Engineer: The site on this YmaF-like protein from Bacillales is a patch of strands and loops where greasy side chains and glycines lie among charged residues. How does a nanobody cover that without burying unpaired polar groups?

The target is: MEIPVTGFVVNNNDSDSEHSHILYLTSWNGIPIHVHEFKGVTSFDVGHDHRYASKTEPAPSGVQHVHRYCTFTSVDNEHRHLIKGVTGPAIPLRGGGHFHCFEGCTTVSGAIPHTHEYSGKTGDALDC

The starting nanobody, numbered sequentially along its chain, is: EVQLVESGGGLVQAGGSLRLSCVASGISISRNWLAWYRQPPGNERDWVATILIRSTMYADSVKGRFTVSRDNAKNTLYLQMNSLEPEDTATYYCWDINNKIWGQGTLVTVSS

Structure prediction before any mutation:
Amino acid sequence: MEIPVTGFVVNNNDSDSEHSHILYLTSWNGIPIHVHEFKGVTSFDVGHDHRYASKTEPAPSGVQHVHRYCTFTSVDNEHRHLIKGVTGPAIPLRGGGHFHCFEGCTTVSGAIPHTHEYSGKTGDALDC
Amino acid sequence: EVQLVESGGGLVQAGGSLRLSCVASGISISRNWLAWYRQPPGNERDWVATILIRSTMYADSVKGRFTVSRDNAKNTLYLQMNSLEPEDTATYYCWDINNKIWGQGTLVTVSS
Repeated sequence: MEIPVTGFVVNNNDSDSEHSHILYLTSWNGIPIHVHEFKGVTSFDVGHDHRYASKTEPAPSGVQHVHRYCTFTSVDNEHRHLIKGVTGPAIPLRGGGHFHCFEGCTTVSGAIPHTHEYSGKTGDALDC
Repeated sequence: EVQLVESGGGLVQAGGSLRLSCVASGISISRNWLAWYRQPPGNERDWVATILIRSTMYADSVKGRFTVSRDNAKNTLYLQMNSLEPEDTATYYCWDINNKIWGQGTLVTVSS
């Protein structure tokens, strides 16, 4: 008789009281994940710019990948914009680590409808 | 068929200048993200510069000395290299990020 799993399972092989199974059936290799610092200043348009500072969505470590991102800008001139998109592929650094390039346009916002451009490089990978 | 062909490499004295070209065929480069990499002798490929739709980015080691640009009419990516140093000696590759295509490389040797 099978009992439906209603929770998280971790296999540590420590003691029986601390023993659990890791149930990640969609990731048979347990690849670690990471994020990057995602920040910058938008282009100056309609008399202002905006700041953004967030982290990318996670992606698998140790393989070629991209990161999705989705964050709001700072509120300036009584409005903000959404920054949403996907980075370029990982660019390895000598000695280890990597970063990603990104470029895009914000959503439309403001009393006079407008957008801003943004571009940059992420920070180094941060473990989750 | 998409191809990237680098040219313009050669021997140059330290402090000199060189301009590399990467001619694309089978695609238009105007809407693509492109990069220059280099591989020093006996080492792994190292990122040099990236050109996006509206922006450019450079490795710290080349910033202020190298300039990436494109000429859409000639479907060509350029790397202008000034103030060359012996540590710039490498095979230089262009890379089309969108199509994941590498060029064959052009050798740059900077003598001291």

Analyst: Every structure and binding effect here is a computed estimate, not a measurement. Each mutant is built on the incumbent, the best design so far, and compared with it.

Engineer: In the binder's CDR2, L52 rests against target E103, while R54 bonds to E103 and G104 and forms a salt bridge with E117. How do you rate L52F with R54S?

Analyst: Very harmful, most likely. No reliable binding pose emerges. Added bulk at 52 or the lost reach at 54 could be responsible.

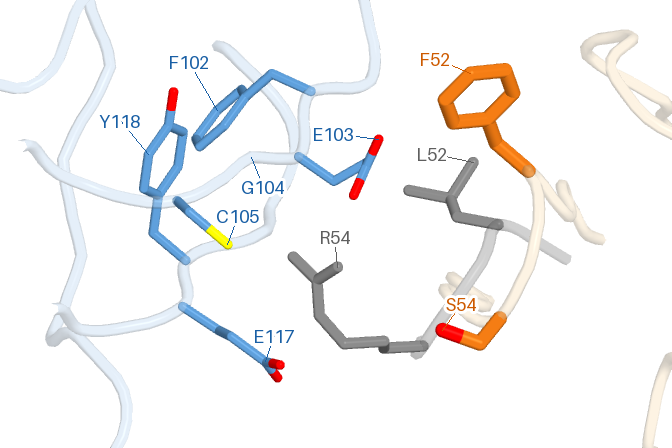
R54S and L52F near target E103, G104 and E117, with old side chains gray, new ones orange and target residues blue. These views use one predicted model apiece and draw its polar contacts as dashes; the description keeps to bonds found in a majority of the models.

Engineer: Binder S55 hydrogen-bonds to target E103, and Y58 grazes K121. Do S55I and Y58Q cost us anything?

Analyst: Yes, predicted binding drops. I55 meets target S119 but gives up both bonds to E103, and Q58 makes no lasting contact. New framework contacts with target P92 and R94 apparently cannot compensate. Isoleucine has no hydroxyl to offer a glutamate, which may matter.

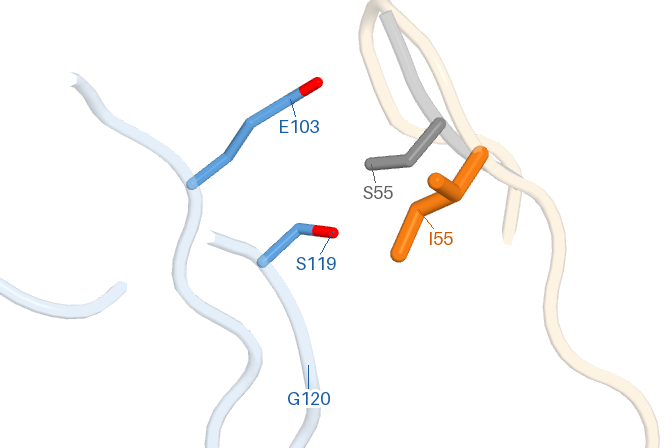
S55I beside target E103, S119 and G120.

Engineer: Take S55G, at that same E103 contact, with I97K in CDR3, where isoleucine lies against target P89. Is tighter binding expected?

Analyst: No, much weaker, with no dependable pose. Plausibly the lost hydroxyl hurts, or a charged lysine suits the nonpolar proline ring poorly.

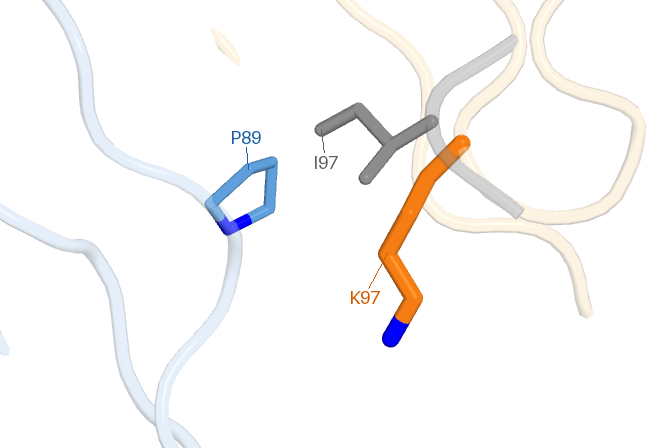
I97K overlaid on the incumbent's pose, by target P89.

Engineer: Binder M57 spans target C101, S119, G120 and K121. Rate M57V together with R54Y, which replaces the arginine bridging to E117.

Analyst: Probably harmful. Y54 keeps the backbone bond to E103 but loses G104 and E117, and the shorter V57 misses S119. Binder W33 also leaves E103. Reduced coverage of these strands may explain it.

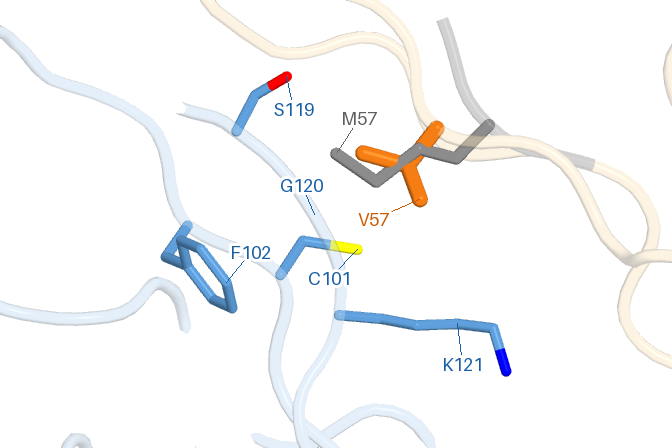
M57V among target C101, S119, G120 and K121.

Engineer: W33, in CDR1, covers target G88, C101, F102 and E103. Is there a cost to W33Y plus R54I at the E117 bridge?

Analyst: Yes, a large predicted loss, and the pose becomes uncertain. Tyrosine offers less surface than tryptophan and isoleucine cannot pair with a glutamate, but their shares are inseparable.

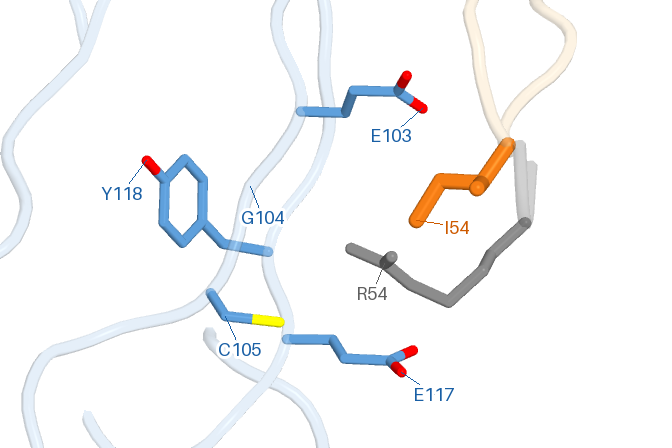
R54I near target E103, G104 and E117.

Engineer: Binder I53, like R54, bonds to target E103 through its backbone. Should I53N with R54N bind more tightly than the incumbent?

Analyst: No, less tightly by prediction, and no trustworthy pose is found. Asparagine retains those backbone groups, so perhaps the side chains help position the loop.

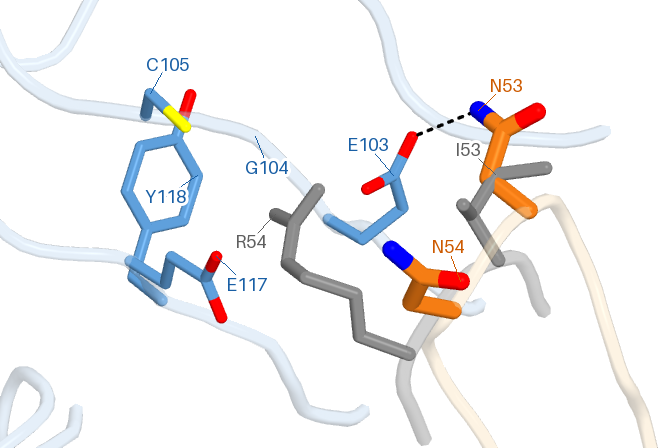
R54N and I53N near target E103, G104 and E117.

Engineer: How do you rate M57Y, over the target's C101 and S119 to K121, with I97L against P89?

Analyst: Beneficial, most likely, and this becomes the incumbent. Y57 hydrogen-bonds to S119 and the backbone of G120 while lying against G120 and K121. L97 reaches I91 as well as P89. In the binder's framework, Y37 engages P92 and E44 meets R94. Glycine leaves room for a flat ring, and leucine suits a greasy patch, so either swap could contribute.

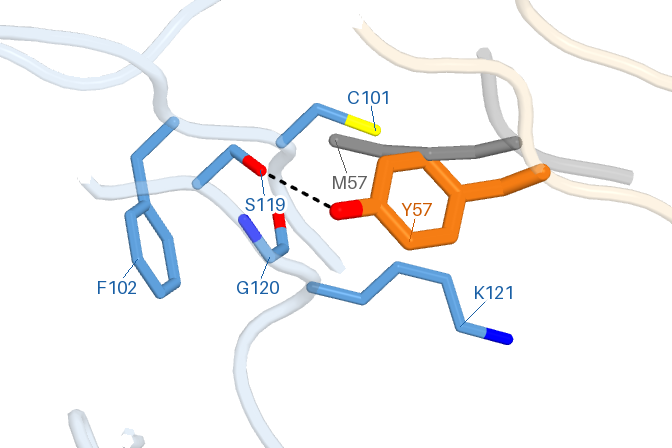
M57Y beside target S119, G120 and K121.

Engineer: Binder L52 now touches target C101 and E103, and R54 forms salt bridges with E103 and E117. Do L52G and R54F cost anything?

Analyst: No, predicted binding holds about level, and the incumbent stays. G52 only brushes E103, while F54 keeps the backbone bond and lies against E103 and G104. Binder W33 gains P89, and Y57 gains C101 but loses its S119 bond. Packing may be substituting for the salt bridges, which look dispensable in this combination.

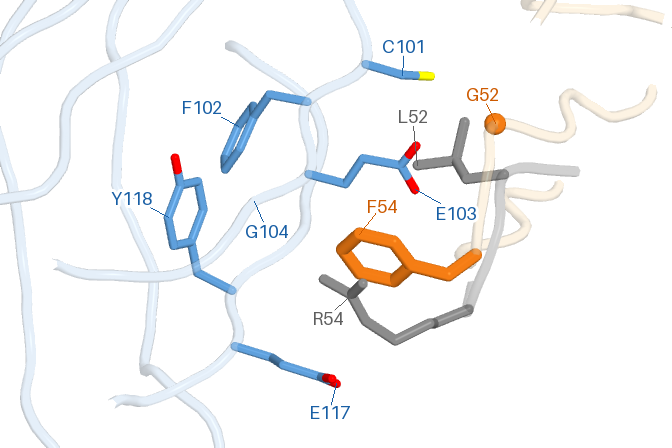
R54F and L52G near target C101, E103 and G104.

Engineer: What about R54N at those bridges, with L97S where leucine covers target P89 and I91? Tighter in the model?

Analyst: No, far weaker, with no settled pose. Both replacements are small and polar, so they probably cover less of the target, and serine is a poor partner for that greasy pair.

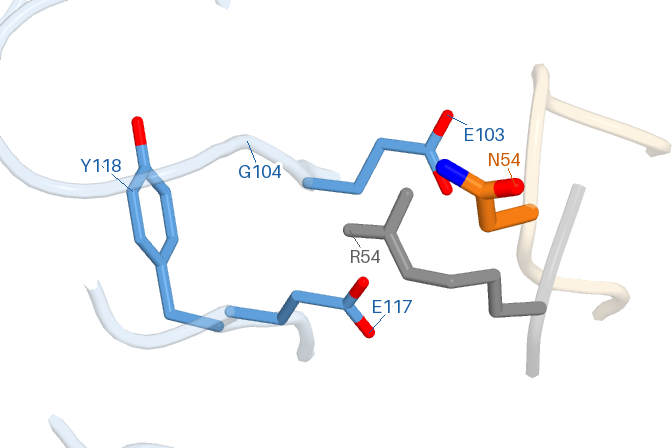
R54N near target E103, G104 and E117.

Engineer: Rate L52I, against target C101 and E103, with L97F, against P89 and I91.

Analyst: Most likely very harmful. The complex has no credible pose. Both positions stay hydrophobic, so shape is the suspect: isoleucine branches nearer the backbone, and phenylalanine is larger and rigid.

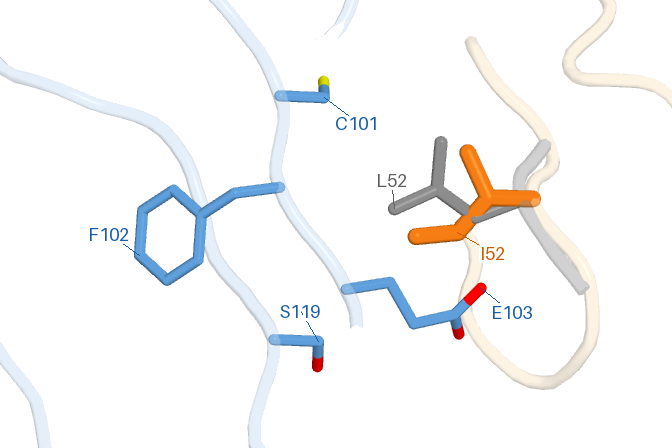
L52I overlaid on the incumbent's pose, by target C101 and E103.

Engineer: Binder Y57 bonds to target S119 and G120. Do we pay for Y57F combined with L52Q at the C101 and E103 contact?

Analyst: Yes, heavily, the prediction says, and it cannot place the binder reliably. Phenylalanine lacks tyrosine's hydroxyl, and glutamine brings a polar amide to a packing position. Either could be the cause.

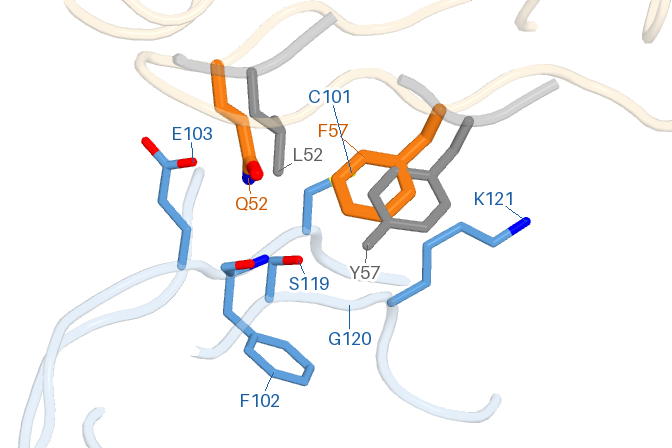
Y57F and L52Q near target C101, E103, S119 and G120.

Engineer: Next is L52G, removing the side chain on target C101 and E103, with Y58V, where tyrosine has no lasting contact. Is it predicted to bind more tightly?

Analyst: Yes, more tightly, so both swaps carry forward. G52 skims E103 and V58 skims K121. Binder Y57 gains C101 and a bond to the F102 backbone, and W33 gains P89, while R54 loses G104 and E117. Removing leucine may let its neighbors settle differently, but these contacts do not clearly explain the gain.

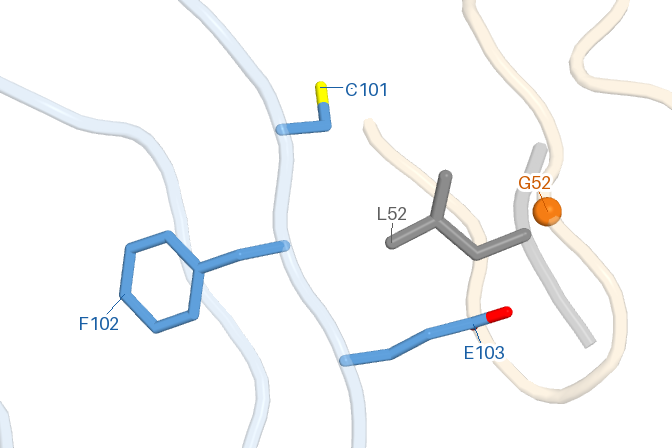
L52G beside target C101, F102 and E103.

Engineer: Binder T50 touches target I91 and C101. Y57 now lies over C101, G120 and K121 and bonds to F102. Your rating for T50H with Y57L?

Analyst: Strongly harmful, in all likelihood. The pose shifts: H50 adds P89, L57 merely grazes I91 and C101, and W33 reaches V86 and T87. Framework links to P92 and R94 are lost. A bulkier residue at 50 may displace the binder, or leucine may fail to anchor it as tyrosine does.

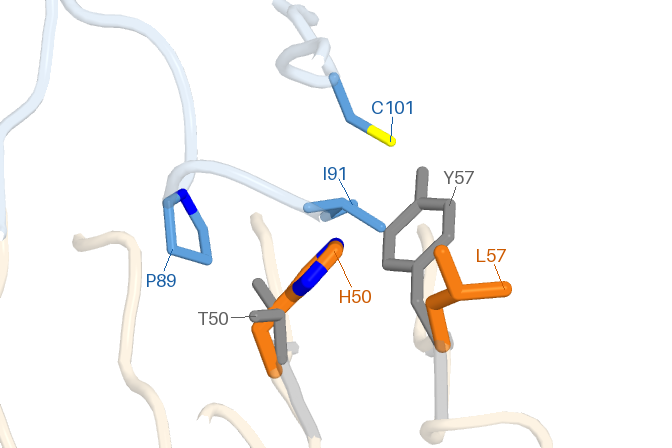
Y57L and T50H near target P89, I91 and C101, with the incumbent overlaid on the mutant's pose.

Engineer: Binder W33 now covers target G88, P89 and C101 through E103, while R54 holds only E103. Do W33H and R54Y cost binding?

Analyst: Yes, a great deal is predicted lost, and no pose is convincing. Histidine is smaller and more polar than tryptophan, a likely handicap on so broad a contact, though R54Y may contribute.

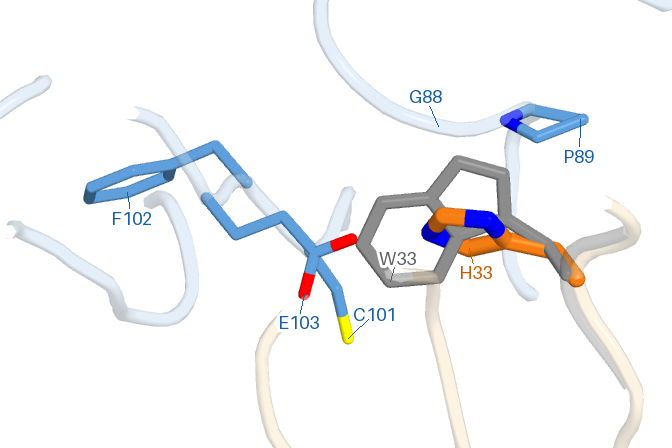
W33H overlaid on the incumbent's pose, by target G88, P89 and C101 to E103.

Engineer: Suppose W33H, on that same patch, comes with G52Y, where glycine just brushes target E103. Would you expect tighter binding?

Analyst: No, far weaker, again without a reliable pose. A ring at 52 apparently cannot make up for the smaller one at 33, and might itself crowd the strand.

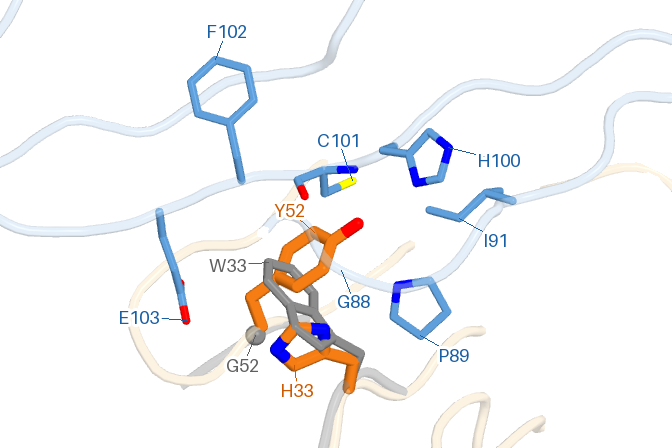
W33H and G52Y overlaid on the incumbent's pose, by target G88, C101 and E103.

Engineer: Binder I53 makes its backbone bond to target E103, and W95 in CDR3 rests on P92. Rate I53W with W95Y.

Analyst: Very harmful, most likely, with the placement left unresolved. Extra bulk could disturb CDR2, or the smaller ring could cover the proline less well.

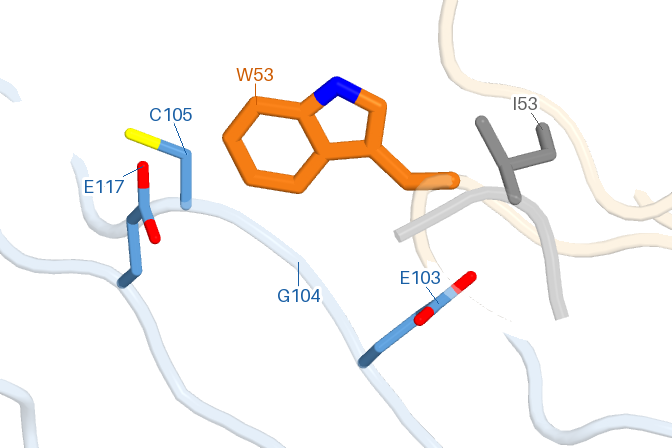
I53W near target E103, G104 and E117.

Engineer: G52L restores leucine where glycine skims target E103, and K100D replaces a CDR3 lysine touching Q64. Any cost?

Analyst: No, it gains predicted binding and becomes the incumbent. L52 again meets C101 and E103, while D100 has no stable contact. Binder Y37 gains I91, W47 gains L93 and R54 regains its G104 bond, though Y57 gives up C101 and F102. Since this outranks the earlier leucine design too, Y58V, K100D or both seem useful, for reasons their own contacts do not reveal.

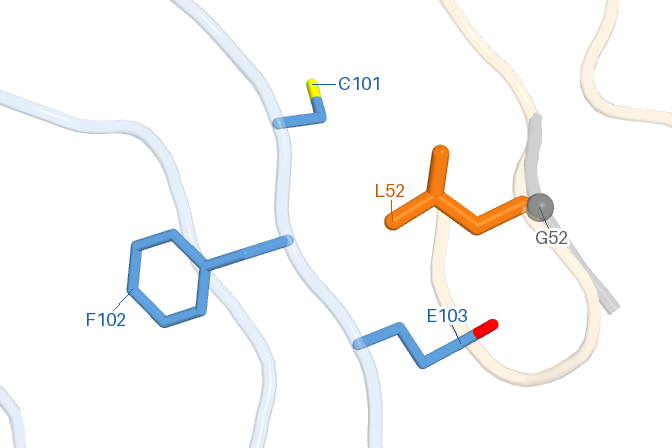
G52L beside target C101 and E103, with the previous design overlaid on the mutant's pose.

Engineer: Binder Y57 again bonds to target S119 and G120, and D100 holds nothing steadily. Should Y57H with D100G bind more tightly?

Analyst: No, much less tightly in the model. H57 touches C101, S119 and G120 but makes neither hydrogen bond, and G100 stays out of contact. Binder W33 loses E103 and R54 loses E117. Histidine may be too short to stand in for tyrosine, although glycine could also loosen CDR3.

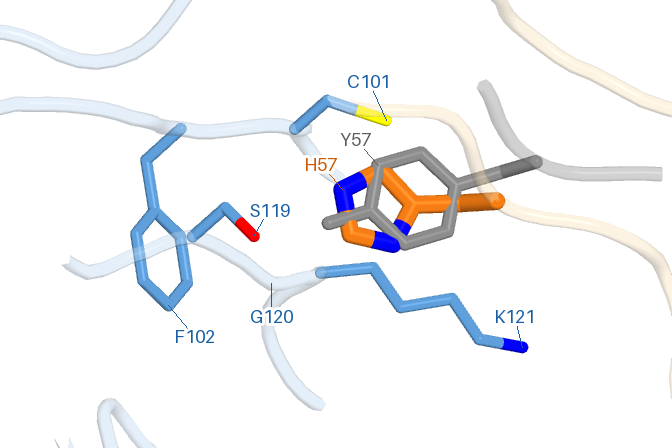
Y57H among target C101, S119 and G120.

Engineer: Binder W33 spans target F8, G88 and C101 through E103, with L52 alongside on C101 and E103. How do W33V and L52M rate?

Analyst: Very harmful, by prediction. The binder adopts another pose, with V33 on V86 and M52 on G88, F102 and E103. Valine probably cannot fill the tryptophan's place, and methionine moves onto part of it.

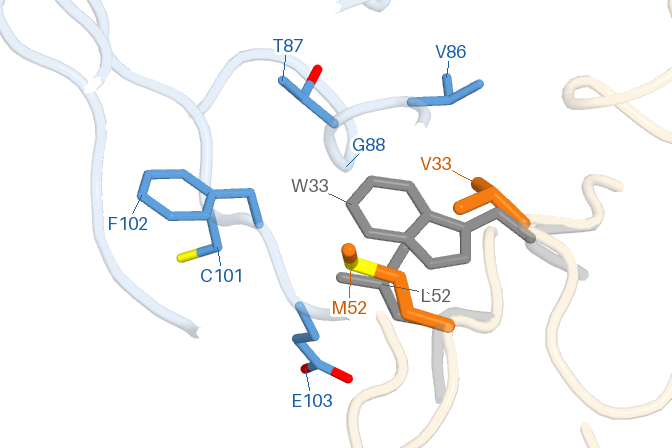
L52M and W33V near target V86, G88 and F102, with the incumbent overlaid on the mutant's pose.

Engineer: Which design comes out best?

Analyst: The one carrying M57Y, Y58V, I97L and K100D. Its predicted binding is far better than the start's, and its modelled interface is confident.

Its sequence is: EVQLVESGGGLVQAGGSLRLSCVASGISISRNWLAWYRQPPGNERDWVATILIRSTYVADSVKGRFTVSRDNAKNTLYLQMNSLEPEDTATYYCWDLNNDIWGQGTLVTVSS

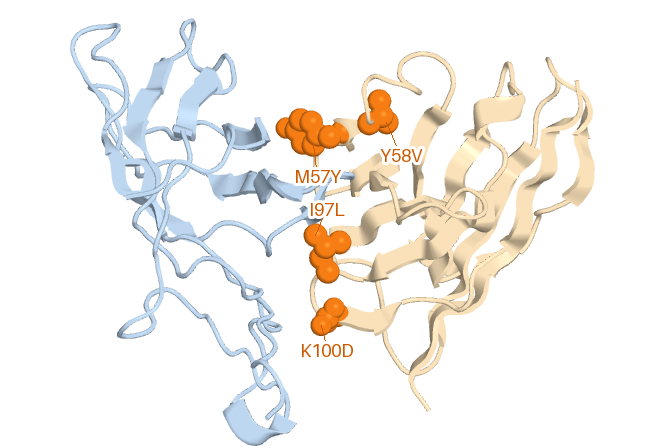
The final complex, with the target pale blue, the binder pale orange and changed side chains as orange spheres.

Engineer: So what does this target want from a binder?

Analyst: The predictions favor broad nonpolar coverage edged with hydrogen bonds. That means tryptophan at binder position 33 over target G88 and C101 to E103, tyrosine at 57 bonding to S119 and G120, and leucine at 97 on P89 and I91. Binder Y37, W47 and W95 cover the stretch from I91 to L93, while E44 and D46 meet R94.

Target E103 is held by the backbone of binder residues 53 to 55 and by serine at 55. Arginine at 54 reaches E117, though phenylalanine is tolerated alongside glycine at 52. Position 52 accepts leucine or glycine.

Swaps always come in pairs here, so individual blame is tentative. Still, the predictions argue against shrinking W33, replacing Y57, placing polar or aromatic residues at 97, putting rings at 52, or using small polar residues at 54.